Editing a nanobody against TusB

The target is sulfurtransferase complex subunit TusB from an unclassified Nitrospirota bacterium.

Target sequence: MRKVLYILSKGPAPLSDVLLPKEASPGKDISFLLIQDAVSLEQVPGAQTYALVDDVRARNVRTRFPTVSYRDMLRMIFDADAVIAL

Starting nanobody, numbered sequentially along the chain: QVQLQESGGGLVQTGGSLRLSCKASGRTEGIDVMAWSRQAPGKQREFVASIFGGNGETYYSGSVKGRFTVSRDNAKETVYLQMNDLKPEDSAVYYCAALNIDLLYHPGGDLVYWGRGTQVTVSS

Co-folded model of the target and the binder:
């Protein structure tokens, strides 16, 4: 099982222009991490989605997703087999 | 591009110590974080320790905290992992990693660079 971390940094419009994996990708454990303007996103096509708490607070937004610290983000990056920034 | 080369792995008895080194070369100017991860046979890769290039702040996984120390020699572009009180469950291939945080905002490149790894085997 390969761990794949997608890091999304851009606001609501870009997801329609990007081919994102479906939740059920065989042989892969996929997570999404929302940073910067992407912390405002309300819909992401995966069940394992997190938002960086620093960026949520800086933008004074509400998020439906569990938040993670900067340290958690680094752990997620260095635990992953692949990291893809969009 | 950045190349990472690990060294210092080997066979050691339970309770022993090893020091790993990772030398970074190439275009290293944008590297913000250096880290160590490890992967044992049949297990997923797991974070071990990281160090920031700027302020030198360090973070450790709970399984190694108090036993391992990460450090950096900026003049030599080298990061170290001092591993003390080694246990059989620490046996793994240890990988050096480098992260350029600015690439989080610029898609289309390798965000994280990995070394080839160095084997650490702790015998009982």
């Amino acid at each position: 099982m390969r761990k794949v971390l997608y890091i999304l940094s851009k606001g609501p419009a870009p997801l329609s222009d990007v081919l994102l994996p479906k939740e059920a990708s065989p042989g892969k454990d996929i997570s999404f991490l929302l940073i910067q303007d992407a912390v405002s996103l309300e819909q992401v096509p995966g069940a394992q989605t997190y938002a960086l708490v620093d960026d949520v607070r800086a933008r004074n937004v509400r998020t439906r997703f569990p938040t993670v610290s900067y340290r958690d983000m680094l752990r997620m990056i260095f635990d992953a087999d692949a990291v893809i920034a969009l | 591009q950045v190349q990472l080369q690990e060294s210092g792995g080997g066979l050691v008895q339970t309770g022993g110590s090893l020091r790993l080194s990772c030398k970074a070369s190439g275009r290293t100017e944008g590297i913000d974080v250096m880290a160590w991860s490890r992967q044992a046979p049949g297990k997923q890769r797991e974070f071990v320790a990281s160090i920031f290039g700027g302020n030198g702040e360090t973070y450790y996984s709970g399984s190694v905290k108090g036993r391992f120390t990460v450090s950096r020699d900026n003049a030599k572009e080298t990061v170290y992992l001092q591993m003390n009180d080694l246990k059989p469950e620490d046996s793994a291939v240890y990988y050096c990693a480098a992260l350029n945080i600015d690439l989080l905002y610029h898609p289309g490149g390798d965000l994280v660079y990995w070394g080839r790894g160095t084997q650490v085997t702790v015998s009982s």

All structures and outcomes here are computed predictions, and none has been tested by experiment.

The first mutant carries p.Ala35Val in CDR1 and p.Tyr105Phe in CDR3, and predicted binding is sharply reduced. In the starting design, Ala35 sits against the target's Phe78 and Tyr105 against its Gln36. The model cannot place the mutant reliably. Valine may crowd Phe78, though the lost hydroxyl could also matter.

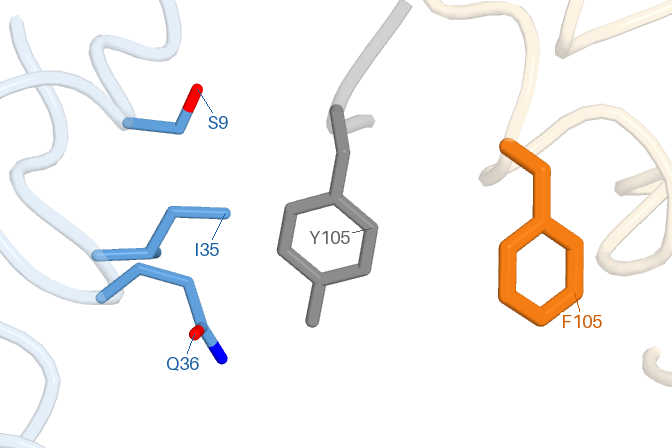
The p.Tyr105Phe edit overlaid on the earlier pose near Ser9, Ile35 and Gln36, with the old side chain gray, the new one orange and target residues blue. Dashes in these pictures mark polar contacts in a single prediction; the text follows the consensus of the predictions, so the two can differ.

With p.Phe52Val in CDR2 and p.Leu99Val in CDR3, the nanobody comes out far behind in the prediction. Phe52 normally covers the target's helical residues Tyr70 and Leu74, while Leu99 meets its Phe78. No dependable pose emerges, perhaps because valine, though hydrophobic, lacks the reach.

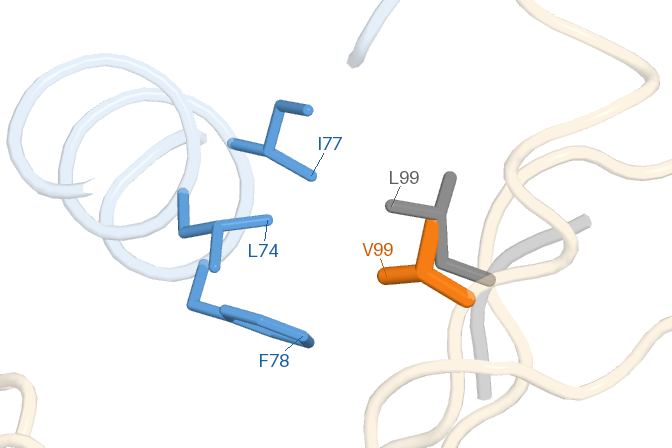
The p.Leu99Val edit with the target's Leu74, Ile77 and Phe78.

Pairing p.Leu104Phe with p.Tyr105Trp in CDR3 makes binding much less likely, by the model. Leu104 rests on the target's Ile7 and Ile35, and enlarging both it and its neighbor leaves the docking uncertain. There may be too little room for the bigger rings.

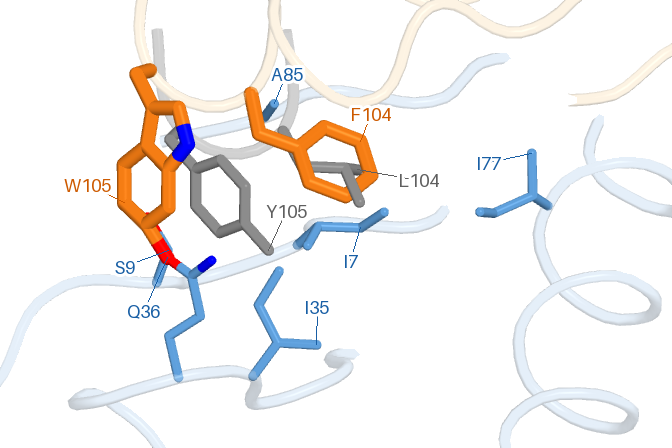
The p.Leu104Phe and p.Tyr105Trp edits near the target's Ile7, Ile35 and Gln36.

Next come p.Met34Ser in CDR1 and p.Pro107Arg in CDR3, and predicted affinity is lower. Neither residue at position 34 engages the target consistently. Pro107 lies against the target's terminal Ala85 and Leu86, whereas arginine only grazes Ala85. Proline's compact, rigid ring may suit this spot better, although serine could also unsettle the nanobody's fold.

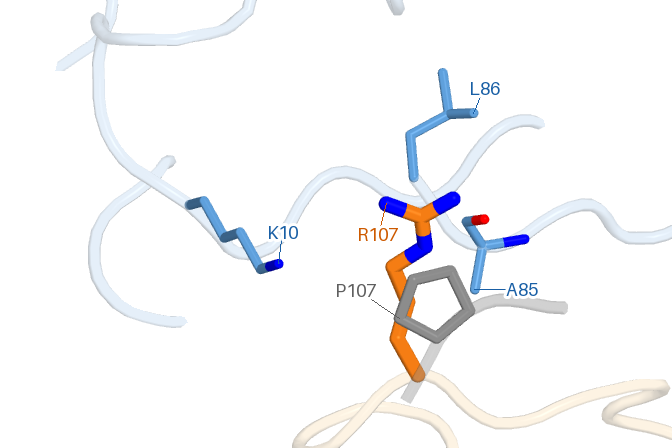
The p.Pro107Arg edit with the target's Lys10, Ala85 and Leu86.

The mutant with p.Ala35Ser and p.Phe52Leu falls behind in the prediction. Ser35 still meets the target's Phe78, but Leu52 only brushes Tyr70 and Leu74, suggesting that the broad aromatic ring covers them better. The hydrogen bond from framework Ser37 to the target's Phe78 backbone also disappears.

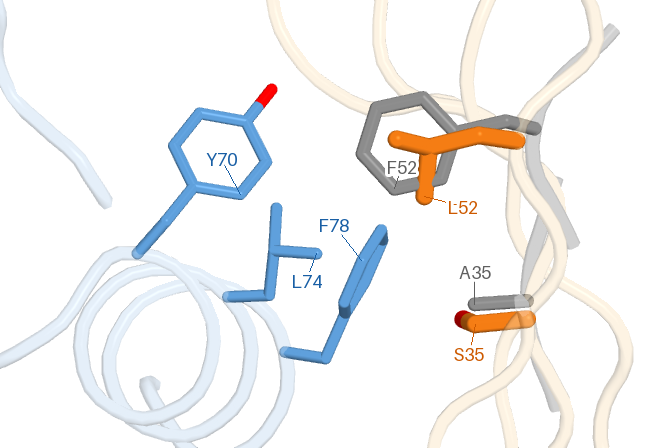
The p.Phe52Leu and p.Ala35Ser edits with the target's Tyr70, Leu74 and Phe78.

After p.Leu103Arg and p.Leu104Lys in CDR3, predicted binding drops steeply. Leu103 has only a glancing contact with the target's Ala85, but Leu104 sits on its hydrophobic Ile7 and Ile35. The pose becomes unreliable, plausibly because a charge is costly to bury against isoleucines.

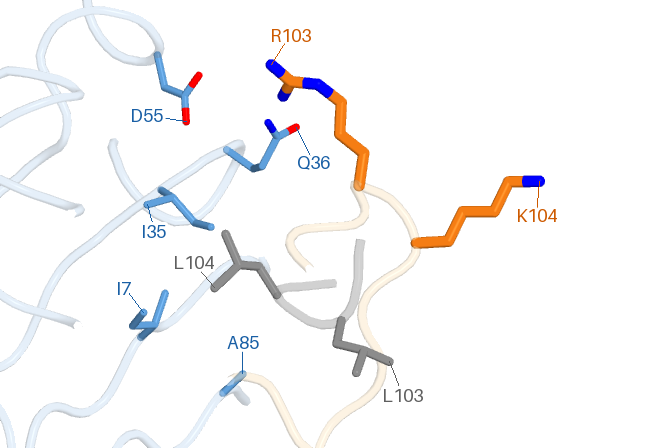
The p.Leu104Lys and p.Leu103Arg edits overlaid on the earlier pose near the target's Ile7, Ile35 and Ala85.

Combining p.Tyr59Asn in CDR2 with p.Tyr105Arg reduces predicted binding. Asn59 keeps the tyrosine's contact with the target's Arg71 and adds hydrogen bonds to Arg71 and Arg75, while Arg105 still meets Gln36. However, the nanobody's Phe52 loses the target's Leu74, and its Val112 loses Val83. Exposed hydrogen bonds, which compete with water, may not repay that lost packing.

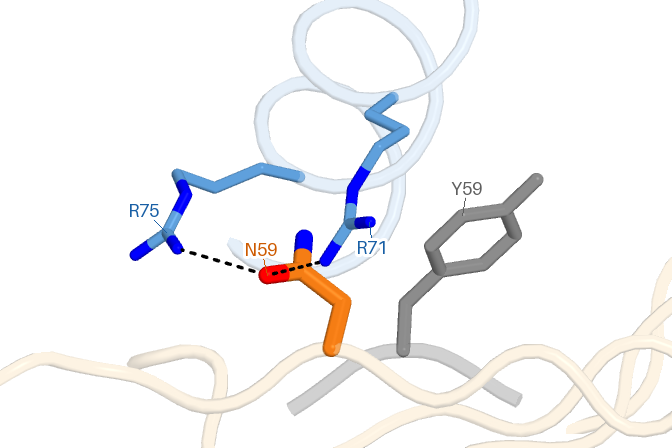
The p.Tyr59Asn edit with the target's Arg71 and Arg75.

A mutant bearing p.Phe52Val and p.Leu103Ile is less likely to bind, by the model. Val52 scarcely reaches the target's Tyr70 and Leu74, and Ile103 gives up the faint contact with Ala85. The nanobody's Ser37 and Leu99 also let go of the target's Phe78. As with leucine, a smaller residue at 52 seems to loosen the grip on the helix.

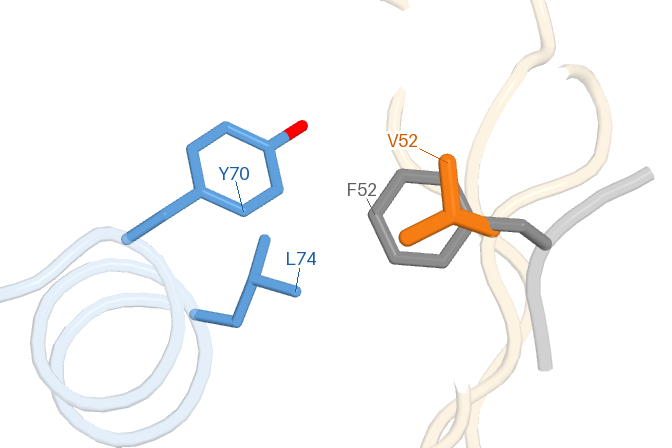
The p.Phe52Val edit with the target's Tyr70 and Leu74.

With p.Asp102Ser and p.Gly109Thr, both in CDR3, predicted binding is improved. Position 102 has no lasting target contact before or after. Threonine, unlike glycine, lies against the target's strand residue Ile84, and neighboring Gly108 gains a backbone hydrogen bond with Ala85. The nanobody's Leu99 and Leu104 pick up the target's Ile77, though Leu104 leaves Ile35. Threonine favors extended backbones and may help the loop line up with the strand, but the edits are not tested separately. Both carry forward as the current lead.

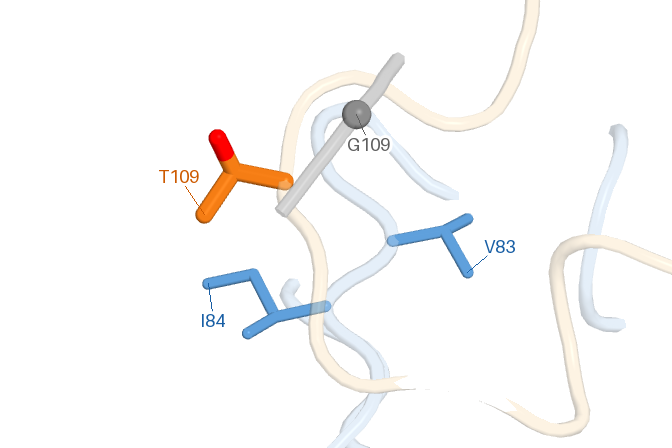
The p.Gly109Thr edit by the target's Val83 and Ile84, with the old binder overlaid on the new pose.

Adding p.Thr109Ala and p.Leu111Ile to the current lead leaves predicted binding essentially unchanged. Ala109 has little hold on the target's Ile84, and CDR3's Ile111 keeps Val83 but loses Ala85. A new backbone hydrogen bond from the nanobody's Asp110 to the target's Val83 may compensate. Neither edit is kept.

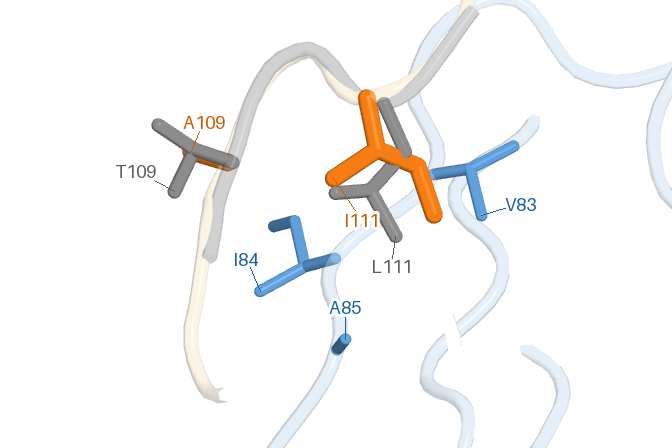
The p.Leu111Ile and p.Thr109Ala edits with the target's Val83, Ile84 and Ala85.

Predicted affinity is far lower with p.Leu99Val and p.Ile101Val in CDR3. In the current lead, Leu99 spans the target's Ile77 and Phe78, and Ile101 meets its Tyr70. Shortening both leaves no trustworthy pose. Valine at 99 again accompanies a large loss, hinting that leucine's length matters.

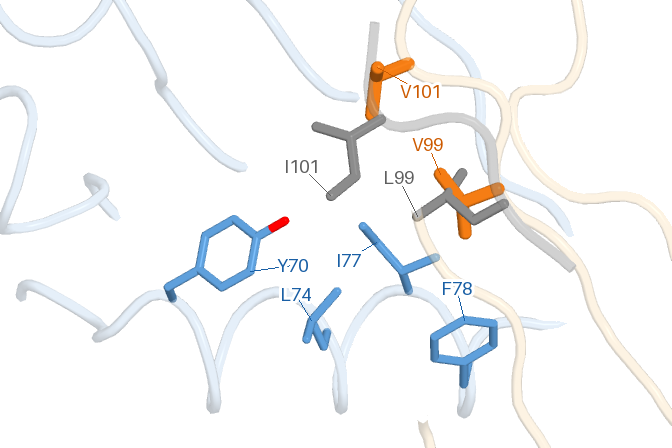
The p.Leu99Val and p.Ile101Val edits with the target's Tyr70, Ile77 and Phe78.

The edits p.Ala35Leu and p.Gly108Arg put the mutant far behind in the prediction. Ala35 adjoins the target's Phe78, and Gly108 bonds through its backbone to Ala85. The model finds no convincing arrangement, and added bulk could plausibly disrupt either close approach.

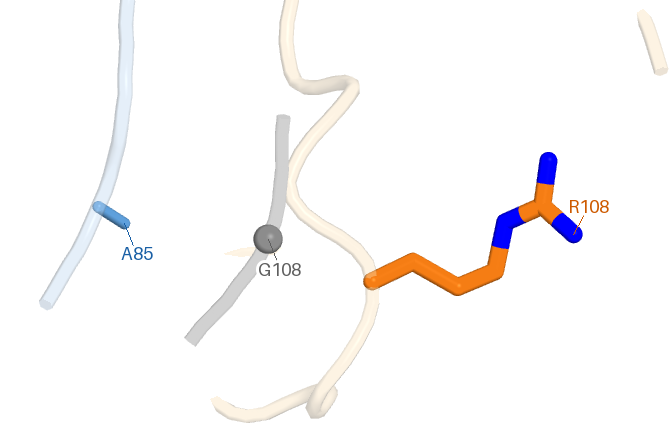
The p.Gly108Arg edit overlaid on the earlier pose beside the target's Ala85.

For p.Tyr105Asp with p.Leu111Ile, predicted affinity is about level with the current lead. There, Tyr105 touches the target's Ile35 and Gln36 and makes a backbone hydrogen bond to Ser9. Aspartate retains only Gln36, now hydrogen bonding to it, while Ile111 holds Val83 without Ala85. The ring at 105 seems dispensable, but the current lead stays.

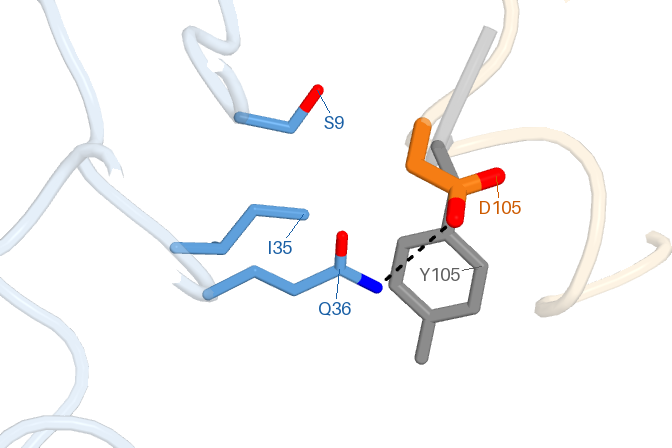
The p.Tyr105Asp edit with the target's Ser9, Ile35 and Gln36.

Introducing p.Leu104Ser and p.Thr109Trp greatly reduces predicted binding. Leu104's contacts with the target's Ile7 and Ile77, and Thr109's with Ile84, give way to an uncertain pose. Serine probably leaves a hydrophobic patch uncovered, and tryptophan may be too large beside the strand.

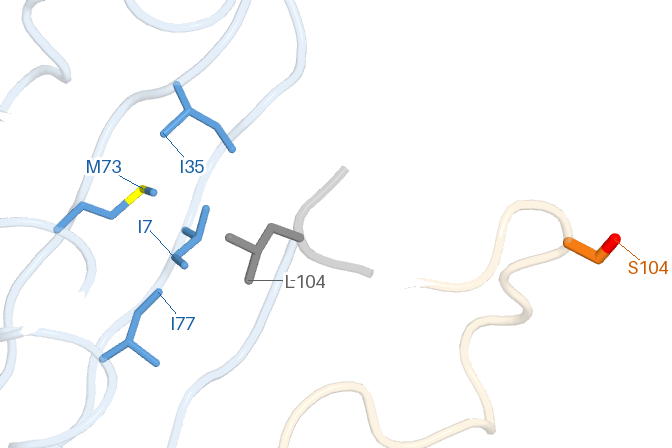
The p.Leu104Ser edit overlaid on the earlier pose near the target's Ile7, Ile35 and Ile77.

With p.Leu99Ala and p.Tyr105Gly, binding is less likely, by the model. Ala99 retains the target's Phe78 but not Ile77, and Gly105 keeps only the backbone bond to Ser9. Lost packing or a floppier loop could be responsible. Since alanine fares less badly than the valine mutants, length alone is unlikely to explain position 99.

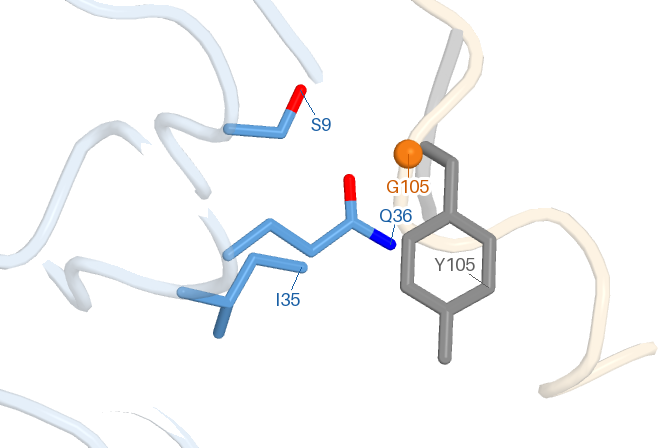
The p.Tyr105Gly edit with the target's Ser9, Ile35 and Gln36.

Together, p.Leu104Tyr and p.Tyr105Phe give a much lower predicted affinity. Tyr104 loses leucine's hold on the target's Ile7 and Ile77, while Phe105 moves from Ile35 and Gln36 to Ser9 and Ala85. The nanobody's Thr109 and Leu111 gain backbone bonds to the target strand, but its Glu57 loses a salt bridge to Arg71. Those new bonds apparently cannot replace a well-seated leucine.

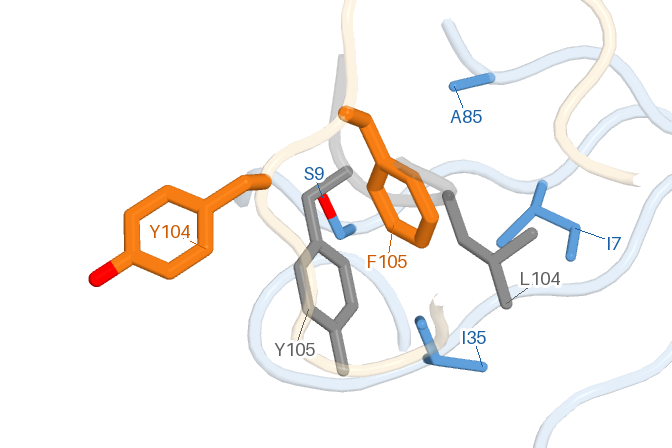
The p.Tyr105Phe and p.Leu104Tyr edits near the target's Ile7, Ser9 and Ala85, with the old binder overlaid on the new pose.

The mutant with p.Tyr105Glu and p.Leu111Ile comes out ahead in the prediction. Glu105 gives up tyrosine's target contacts, and the Glu57 salt bridge is lost. However, Ile111 now bonds backbone to backbone with the target's Val83 as well as lying against it, and Thr109 bonds likewise with Ala85. Leu104 stays engaged, trading the target's Ile77 for Ala85. Isoleucine at 111 brought no net gain alongside Ala109 or Asp105, so glutamate or the combination probably matters, perhaps by freeing CDR3 to pair with the strand. This becomes the current lead.

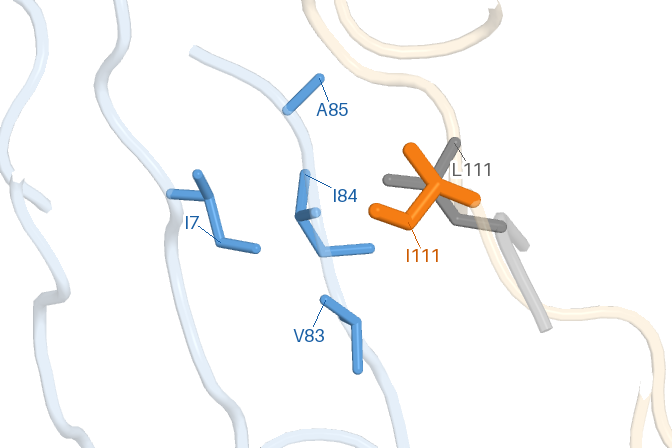
The p.Leu111Ile edit with the target's Ile7, Val83, Ile84 and Ala85.

With p.Ala35Ser and p.Leu99Ile, predicted binding is heavily reduced. Both positions lose their hold on the target's Phe78, the pose shifts, and the nanobody's Ser37 and Phe47 lose contacts with the target's Phe78 and Arg75, respectively. Isoleucine, like valine, branches near the backbone and may fit poorly at 99, though the polar serine could share the blame.

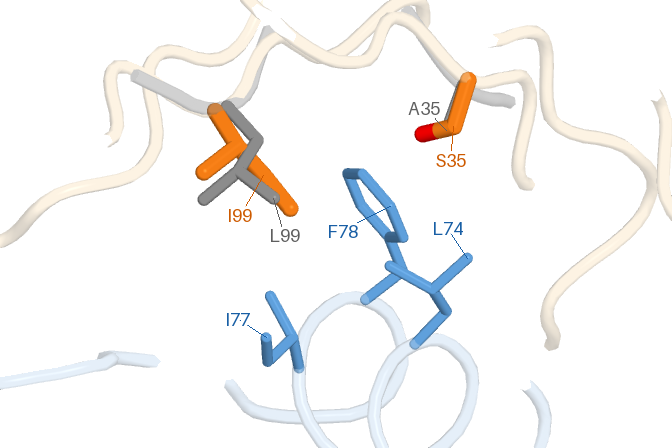
The p.Leu99Ile and p.Ala35Ser edits with the target's Leu74, Ile77 and Phe78.

The best design overall carries p.Asp102Ser, p.Tyr105Glu, p.Gly109Thr and p.Leu111Ile. It comes out far ahead of the start in the prediction, with a confidently modelled interface.

Final sequence: QVQLQESGGGLVQTGGSLRLSCKASGRTEGIDVMAWSRQAPGKQREFVASIFGGNGETYYSGSVKGRFTVSRDNAKETVYLQMNDLKPEDSAVYYCAALNISLLEHPGTDIVYWGRGTQVTVSS

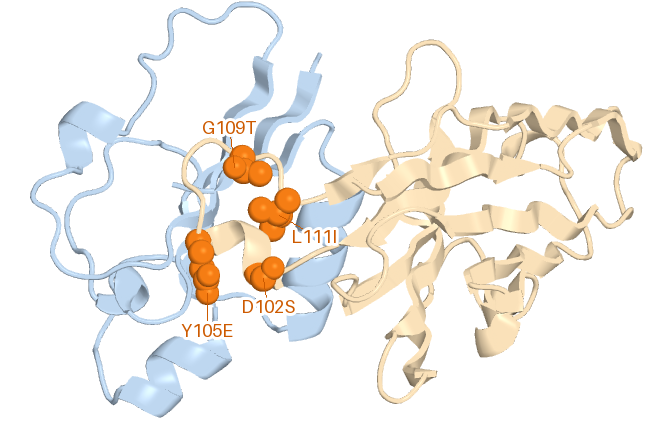
The final complex, with the target pale blue, the binder pale orange and side chains that differ from the start as orange spheres.

The predictions favor a binder that encloses the target's Phe78, here with Val33, Ala35, Phe47, Ala97, Leu99 and Trp114, while Ser37 bonds to its backbone. They favor a small alanine at binder position 35, leucine at 99, an aromatic ring at 52 over the target's Tyr70 and Leu74, and leucine at 104 against its Ile7.

They also favor CDR3 residues 108 to 111 running alongside the target's Val83 to Ala85 with backbone hydrogen bonds, using glycine at 108 and strand-friendly threonine and isoleucine at 109 and 111. Binder position 105 can be acidic and need not touch the target.

Since edits always come in pairs, the cautions are inferences. The predictions argue against extra bulk at binder position 35, valine or isoleucine at 99, a smaller residue at 52, polar or aromatic replacements at 104, and trading hydrophobic packing for extra hydrogen bonds.